Researcher: The target is the DUF5348 domain-containing protein from an Alicyclobacillaceae bacterium.

Target sequence: MRTGNLRYDVQTSHWVFENQKEGCHSGEALEFKIGNRYVYGRLEFKTDWYVIFSDARFFLMPEWVYPVRIV

Starting nanobody, numbered sequentially along the chain: QVQLQESGGGLVQAGGSLRLSCAASGRTDSISIVGWFRQAPGKEREFVAAISLIFGITKYVDSVKGRFTISRDNSKNTVYLEMNSLKPEDTAVYYCGAATDLGARPSNPDYYDYWGQGTQVTVSS

In silico complex, binder last:
Amino acid sequence: MRTGNLRYDVQTSHWVFENQKEGCHSGEALEFKIGNRYVYGRLEFKTDWYVIFSDARFFLMPEWVYPVRIV
Amino acid sequence: QVQLQESGGGLVQAGGSLRLSCAASGRTDSISIVGWFRQAPGKEREFVAAISLIFGITKYVDSVKGRFTISRDNSKNTVYLEMNSLKPEDTAVYYCGAATDLGARPSNPDYYDYWGQGTQVTVSS
Repeated sequence: MRTGNLRYDVQTSHWVFENQKEGCHSGEALEFKIGNRYVYGRLEFKTDWYVIFSDARFFLMPEWVYPVRIV
Repeated sequence: QVQLQESGGGLVQAGGSLRLSCAASGRTDSISIVGWFRQAPGKEREFVAAISLIFGITKYVDSVKGRFTISRDNSKNTVYLEMNSLKPEDTAVYYCGAATDLGARPSNPDYYDYWGQGTQVTVSS
């Protein structure tokens, strides 16, 4: 289980975990830090990037850096 | 509607500290982002810091990183800007803004729907 930052890479138009060479794919799951908890979220690309938590959907905004963890 | 009121501004020597408060009232459950901006005389309003009330994440302009901290209380009705190691170039009127759009961009003032009246911060050398 690895914690780290998810950042948007403008050159590839993908979200990248830490210093990984390849960006995340649409449909990929990570846990997003919300308050003091990590919440399961699925990345989706449909014109724009979103994260989906259960039945709620949020735009991923390139200006933010999202603390996440992966298994 | 949302009303915002800044407080905590004042005159401080360079190297000093101030803590600004942004108290929100009204329909505060609709707020997704609170941001601090500042405006010096003759300049445009400049982004300083923002906090997502949904994700709890923060963003700062580079010139204040390591010196300023944005935070919120547990009720989420008050957001603070703790300003340390103040410099004369930090002198400005500081405004808090609130955005309700889930897709709002934190550093772009056009995305903020509500603004306070501002509080003056003056840093003497």

Modeller: All structures and binding effects here are computed predictions, with nothing measured in an assay.

Researcher: What does I33T, in the binder's CDR1, do?

Modeller: It is predicted to be harmless, with no clear gain. Isoleucine rests against the target's loop residue W64, while the smaller, more polar threonine only grazes it, so that contact seems dispensable. The starting design remains the current lead.

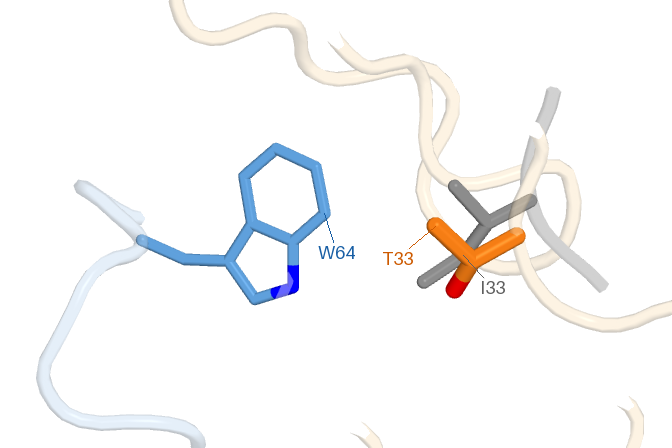
I33T beside target W64, with the old side chain gray, the new one orange and target residues blue. Dashes in these pictures mark polar contacts in a single prediction; the text follows the consensus of the predictions, so the two can differ.

Researcher: And P106K, in CDR3?

Modeller: That is predicted to be harmful. Proline lies against target E63 and W64, and with lysine the binder has no reliable placement. A positive charge near E63 sounds attractive, but may not make up for losing the rigid ring.

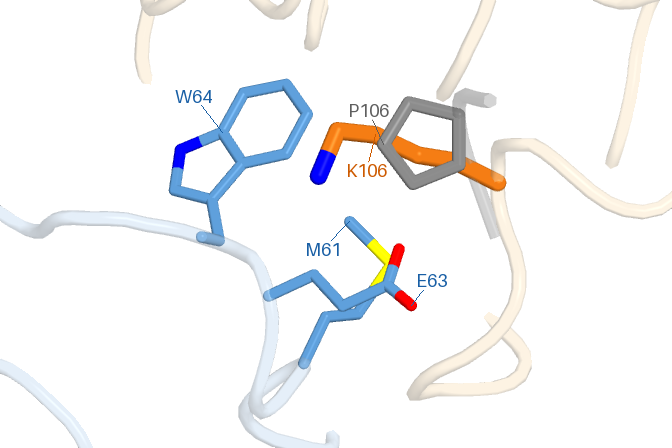
P106K with target M61, E63 and W64.

Researcher: How about S107R, next door?

Modeller: It is expected to reduce affinity. Serine hydrogen-bonds to target E63, including through its backbone. The arginine variant's binding mode is uncertain; perhaps so long a side chain disturbs that close approach.

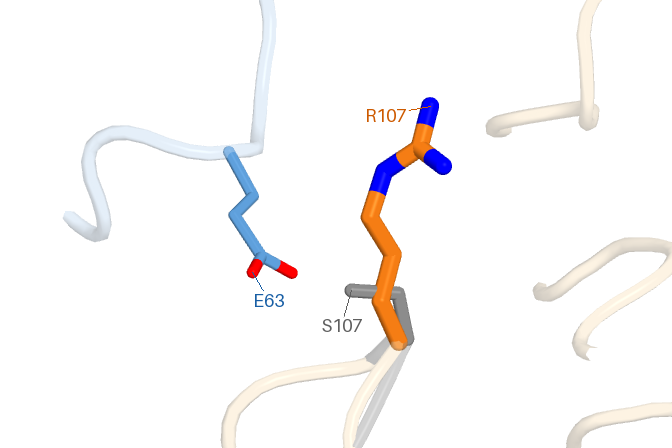
S107R, overlaid on the earlier design's pose, with target E63.

Researcher: What if CDR2 takes F55Y, I57M and K59V together?

Modeller: The variant is predicted to bind worse. Binder F55 sits against a hydrophobic patch on the target's strands: I34, V51, F53, F58 and Y66. Binder I57 contacts target W64, Y66 and P67, while K59 lies against E63 and W64 and hydrogen-bonds to the E63 backbone. No dependable pose emerges after the edits, and the blame cannot be divided.

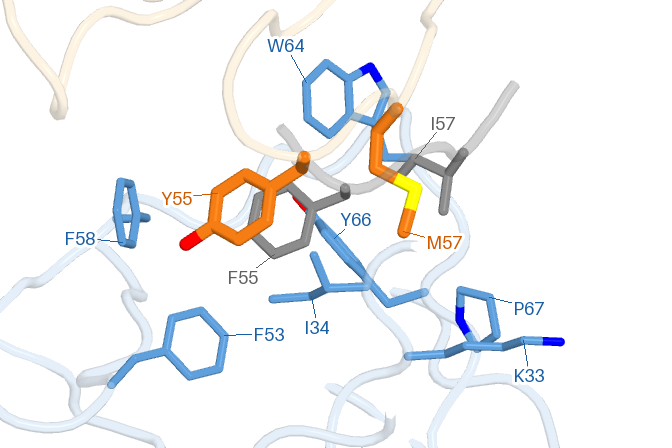
F55Y and I57M with target residues including F53, F58, W64 and Y66.

Researcher: What about F55N with G103S and A104L in CDR3?

Modeller: These are predicted to be harmful, and leave the pose unresolved. Originally G103 only brushes target F59 and M61, and A104 brushes M61. Putting a small polar amide on the hydrophobic patch makes F55N a suspect, though this step doesn't isolate it.

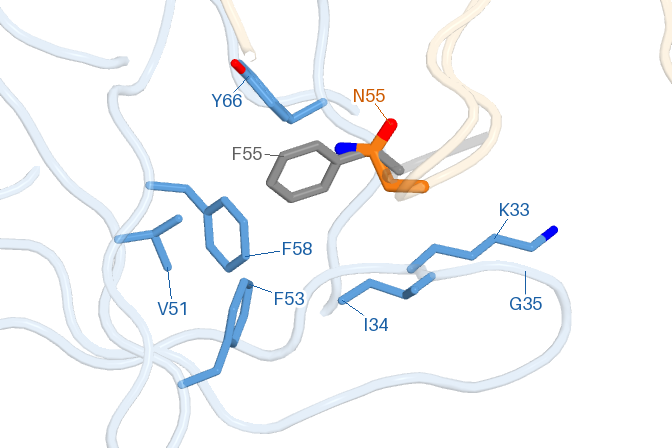
F55N, overlaid on the earlier design's pose, with target residues including I34, F53, F58 and Y66.

Researcher: Does F55L work alone?

Modeller: It is expected to reduce affinity. Leucine keeps the hydrophobic character, yet the binder no longer settles convincingly on the target. The patch, with its aromatic F53, F58 and Y66, probably favors phenylalanine's broad, flat ring.

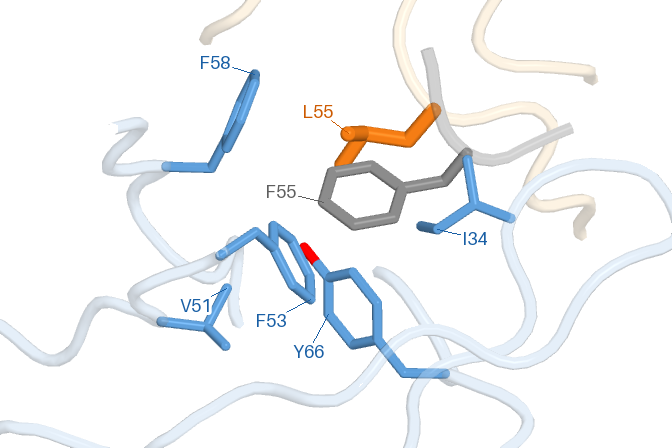
F55L with target I34, V51, F53, F58 and Y66.

Researcher: Take I33F, A50M and S107N next.

Modeller: Together they are predicted to bind worse. Binder I33 rests on target W64, A50 in CDR2 just reaches it, and S107 hydrogen-bonds to E63. All three grow, so crowding around that loop is plausible, but the new pose is too uncertain to show it.

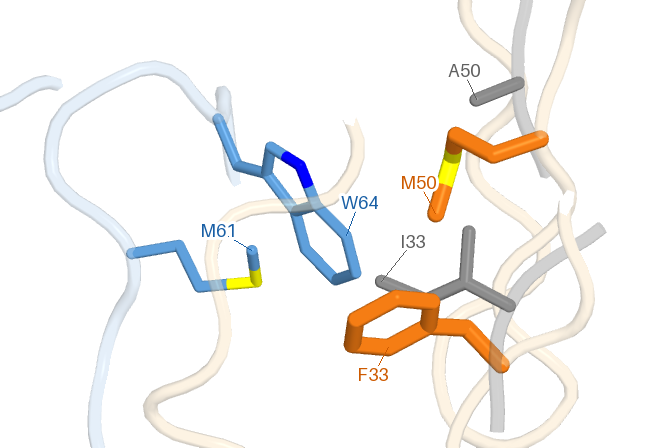
I33F and A50M with target M61 and W64.

Researcher: How does F55H fare?

Modeller: Histidine is predicted to be harmful, and gives no trustworthy complex. Its ring is aromatic but smaller and more polar than phenylalanine's, suggesting that the target's hydrophobic patch needs size and nonpolar surface as well as flatness.

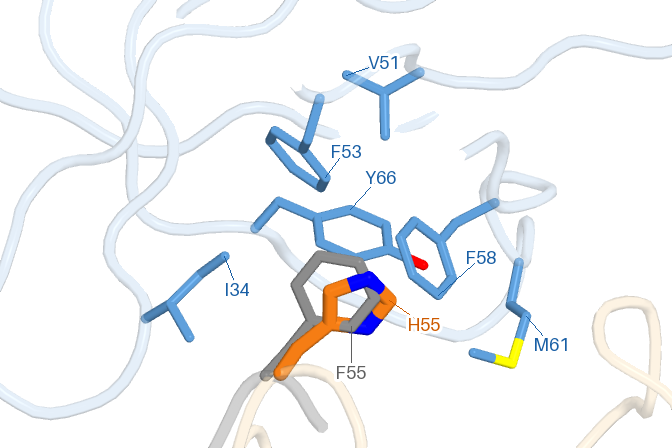
F55H with target I34, V51, F53, F58, M61 and Y66.

Researcher: And I57L?

Modeller: This edit is expected to reduce affinity. Isoleucine fits against target W64, Y66 and P67, whereas the leucine variant can't be placed with confidence. The two differ only in branching, so shape may matter here more than hydrophobicity.

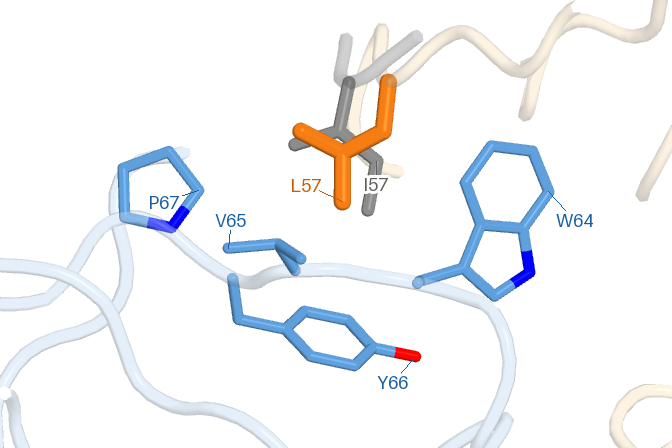
I57L with target W64, V65, Y66 and P67.

Researcher: What happens with P106W?

Modeller: The design is predicted to bind worse. Tryptophan could in principle stack on target W64, but no stable arrangement replaces proline's contacts with E63 and W64. It may be too bulky, and it removes proline's backbone constraint.

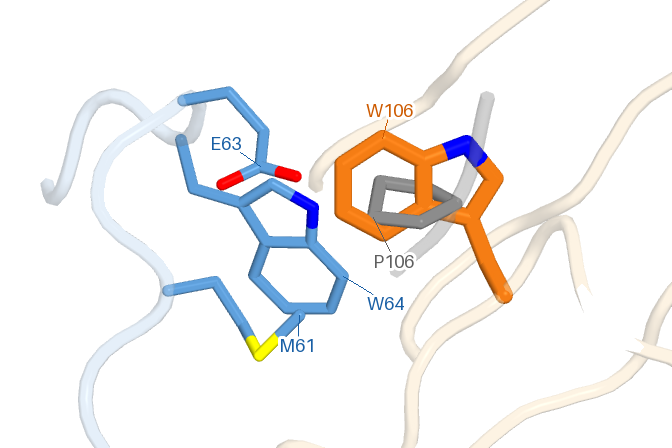
P106W with target M61, E63 and W64.

Researcher: Suppose S52N and F55L in CDR2 are combined with L102M in CDR3.

Modeller: The set is predicted to be harmful, with an ill-defined pose. Beforehand, binder S52 contacts target W64, F55 covers the hydrophobic patch, and L102 has no consistent partner. F55L is already unfavorable alone, so this says little about the other two.

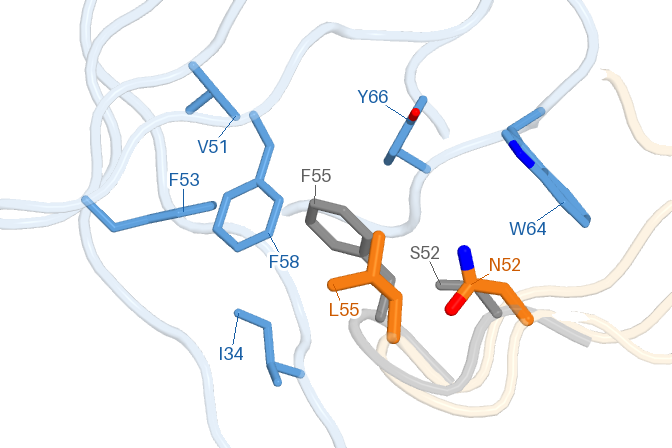
F55L and S52N with target residues including F53, F58, W64 and Y66.

Researcher: What about P106G?

Modeller: Glycine is expected to reduce affinity, and the binder's position becomes doubtful. It removes the ring that meets target E63 and W64 and frees the backbone. With small and large replacements both unfavorable, bulk alone is an unlikely explanation.

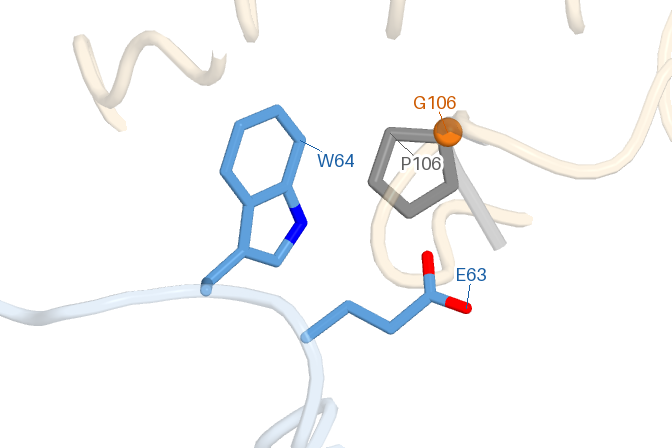
P106G, overlaid on the earlier design's pose, with target E63 and W64.

Researcher: And G103N by itself?

Modeller: That is predicted to be helpful. Where glycine hardly reaches target F59 and M61, asparagine lies against both, and binder R105 gains a salt bridge with target E63. The added side chain may fill a gap and steady CDR3. This becomes the current lead.

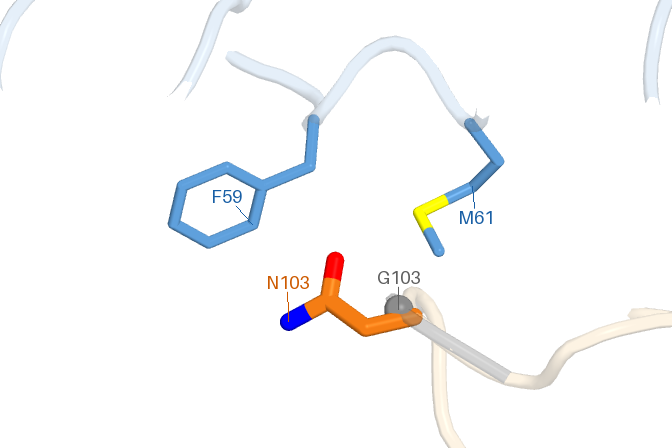
G103N with target F59 and M61.

Researcher: What does S52N do on top of that?

Modeller: It is predicted to bind far better, and joins the current lead. Asparagine contacts target W64, as serine does. Elsewhere, binder L102 gains contact with target F58, while F55 loses I34 and R105 no longer packs against E63. The binder may be seated slightly differently, but these contacts don't explain so large a gain. In hindsight, F55L may mask this benefit in the earlier combination, which also lacks N103.

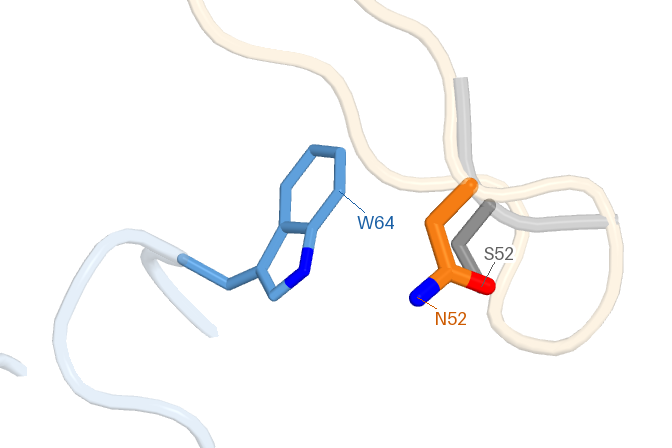
S52N with target W64.

Researcher: How does P106D compare with that lead?

Modeller: It is predicted to be very harmful. Proline's fit against target E63 and W64 gives way to an uncertain pose. Besides losing the ring, the binder puts a negative charge near E63, which could add repulsion.

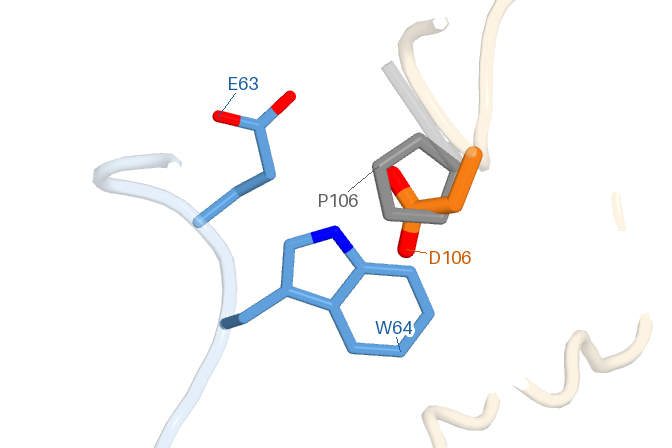
P106D with target E63 and W64.

Researcher: What about N52L, I57P and N103G?

Modeller: They are expected to reduce affinity sharply, with no credible pose. The edits remove both beneficial asparagines, which contact target W64 and M61 respectively. Proline also replaces the isoleucine on W64, Y66 and P67, and could distort CDR2. Their separate costs are unknown.

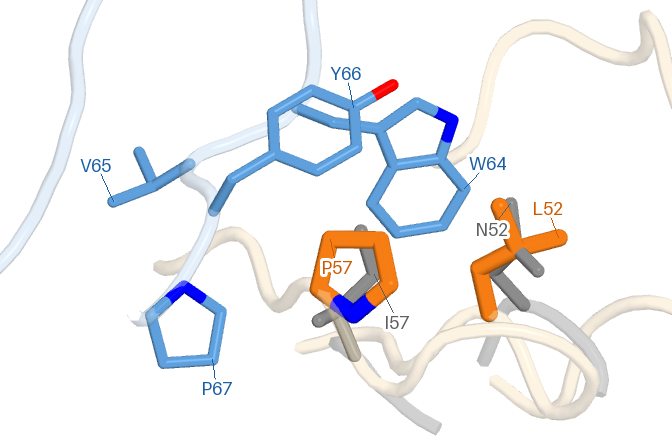
I57P and N52L with target W64, V65, Y66 and P67.

Researcher: And P106V?

Modeller: Valine is predicted to bind much worse. It retains contact with target W64 and trades proline's packing on E63 for a backbone hydrogen bond. Binder F55 regains target I34, while K59 loses its packing on E63. Those exchanges hardly account for the drop; proline's control of the loop's shape would fit every replacement tried.

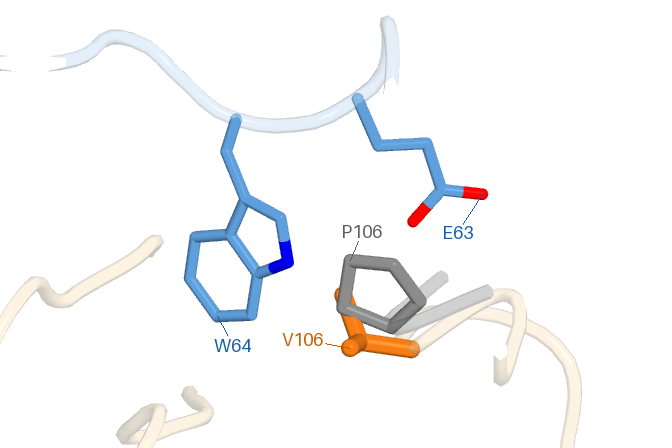
P106V with target E63 and W64.

Researcher: What comes of F55Y, T58L and L102V?

Modeller: The combination is predicted to be strongly harmful. In the current lead, binder F55 meets target F53, F58 and Y66, binder T58 skims W64, and L102 rests on target F58. The variant's placement is unreliable. A hydroxyl on the hydrophobic patch or a shorter residue at 102 could each cost something, but no edit is isolated.

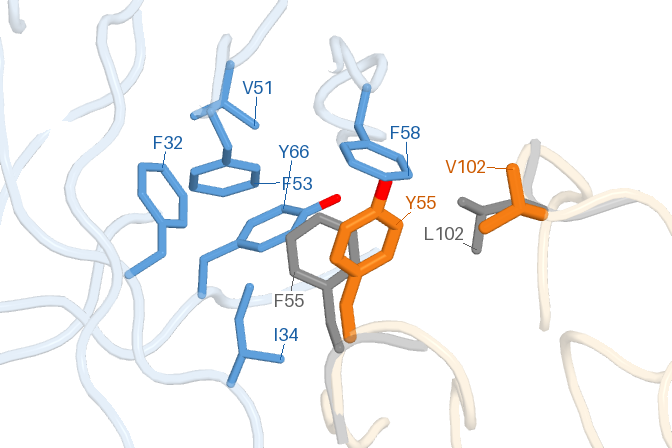
F55Y and L102V, overlaid on the earlier design's pose, with target residues including F53, F58 and Y66.

Researcher: And I54V, G56D and I57A, all in CDR2?

Modeller: These are expected to enhance affinity, and are carried forward. Position 54 leaves target F58 and only brushes K33, I34 and G35. Glycine 56 has no steady partner, but aspartate lies against target K33 and forms a salt bridge with it. Alanine 57 keeps W64 and Y66 while giving up P67.

Elsewhere, binder A50 gains contact with W64, F55 regains I34, and T58 makes a backbone-to-backbone hydrogen bond with target V65, though N103 loses M61. Smaller side chains may let CDR2 approach the strand while the charges pair, but the credit belongs to the set.

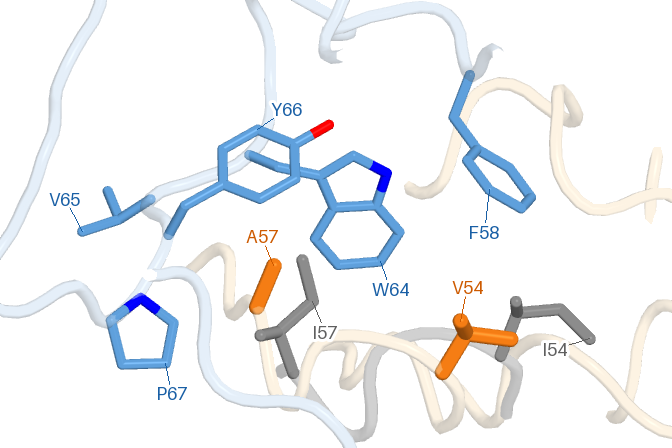
I57A and I54V with target F58, W64, V65, Y66 and P67.

Researcher: Which design is best overall?

Modeller: This last one, carrying S52N, I54V, G56D, I57A and G103N. It is predicted to bind far better than the start, with a confidently modelled interface.

Final sequence: QVQLQESGGGLVQAGGSLRLSCAASGRTDSISIVGWFRQAPGKEREFVAAINLVFDATKYVDSVKGRFTISRDNSKNTVYLEMNSLKPEDTAVYYCGAATDLNARPSNPDYYDYWGQGTQVTVSS

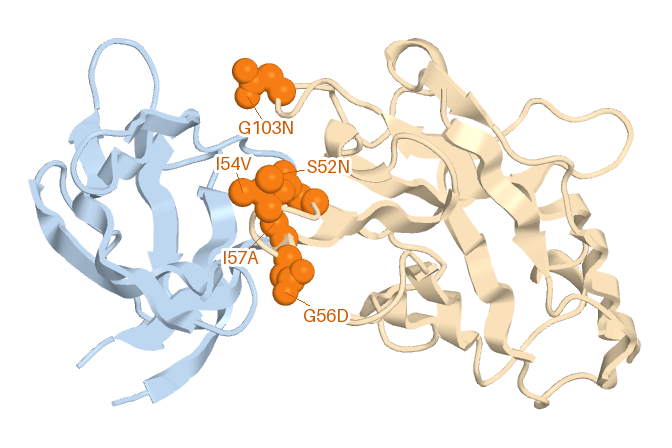
The final complex, with the target pale blue, the binder pale orange and side chains that differ from the start as orange spheres.

Researcher: So what does this target want from a binder?

Modeller: The predictions favor phenylalanine at binder position 55, against the target's hydrophobic I34, V51, F53, F58 and Y66, with L102 also covering F58. Target W64 is the other hub, surrounded by binder I33, A50, N52, A57, K59 and P106. Asparagine is favored at 52 and proline at 106, while 33 tolerates threonine. Asparagine also helps at 103 when introduced, although its contacts don't persist.

Around those hubs, the best design pairs opposite charges, binder D56 with target K33 and binder R105 with target E63. It also hydrogen-bonds binder T58 to the V65 backbone and framework N74 to target N36. Aspartate at 56 and small residues at 54 and 57 are supported only as a group.

The predictions argue against smaller or more polar residues at 55, leucine at 57, arginine at 107, and replacing the proline at 106, even with a residue whose charge complements the target.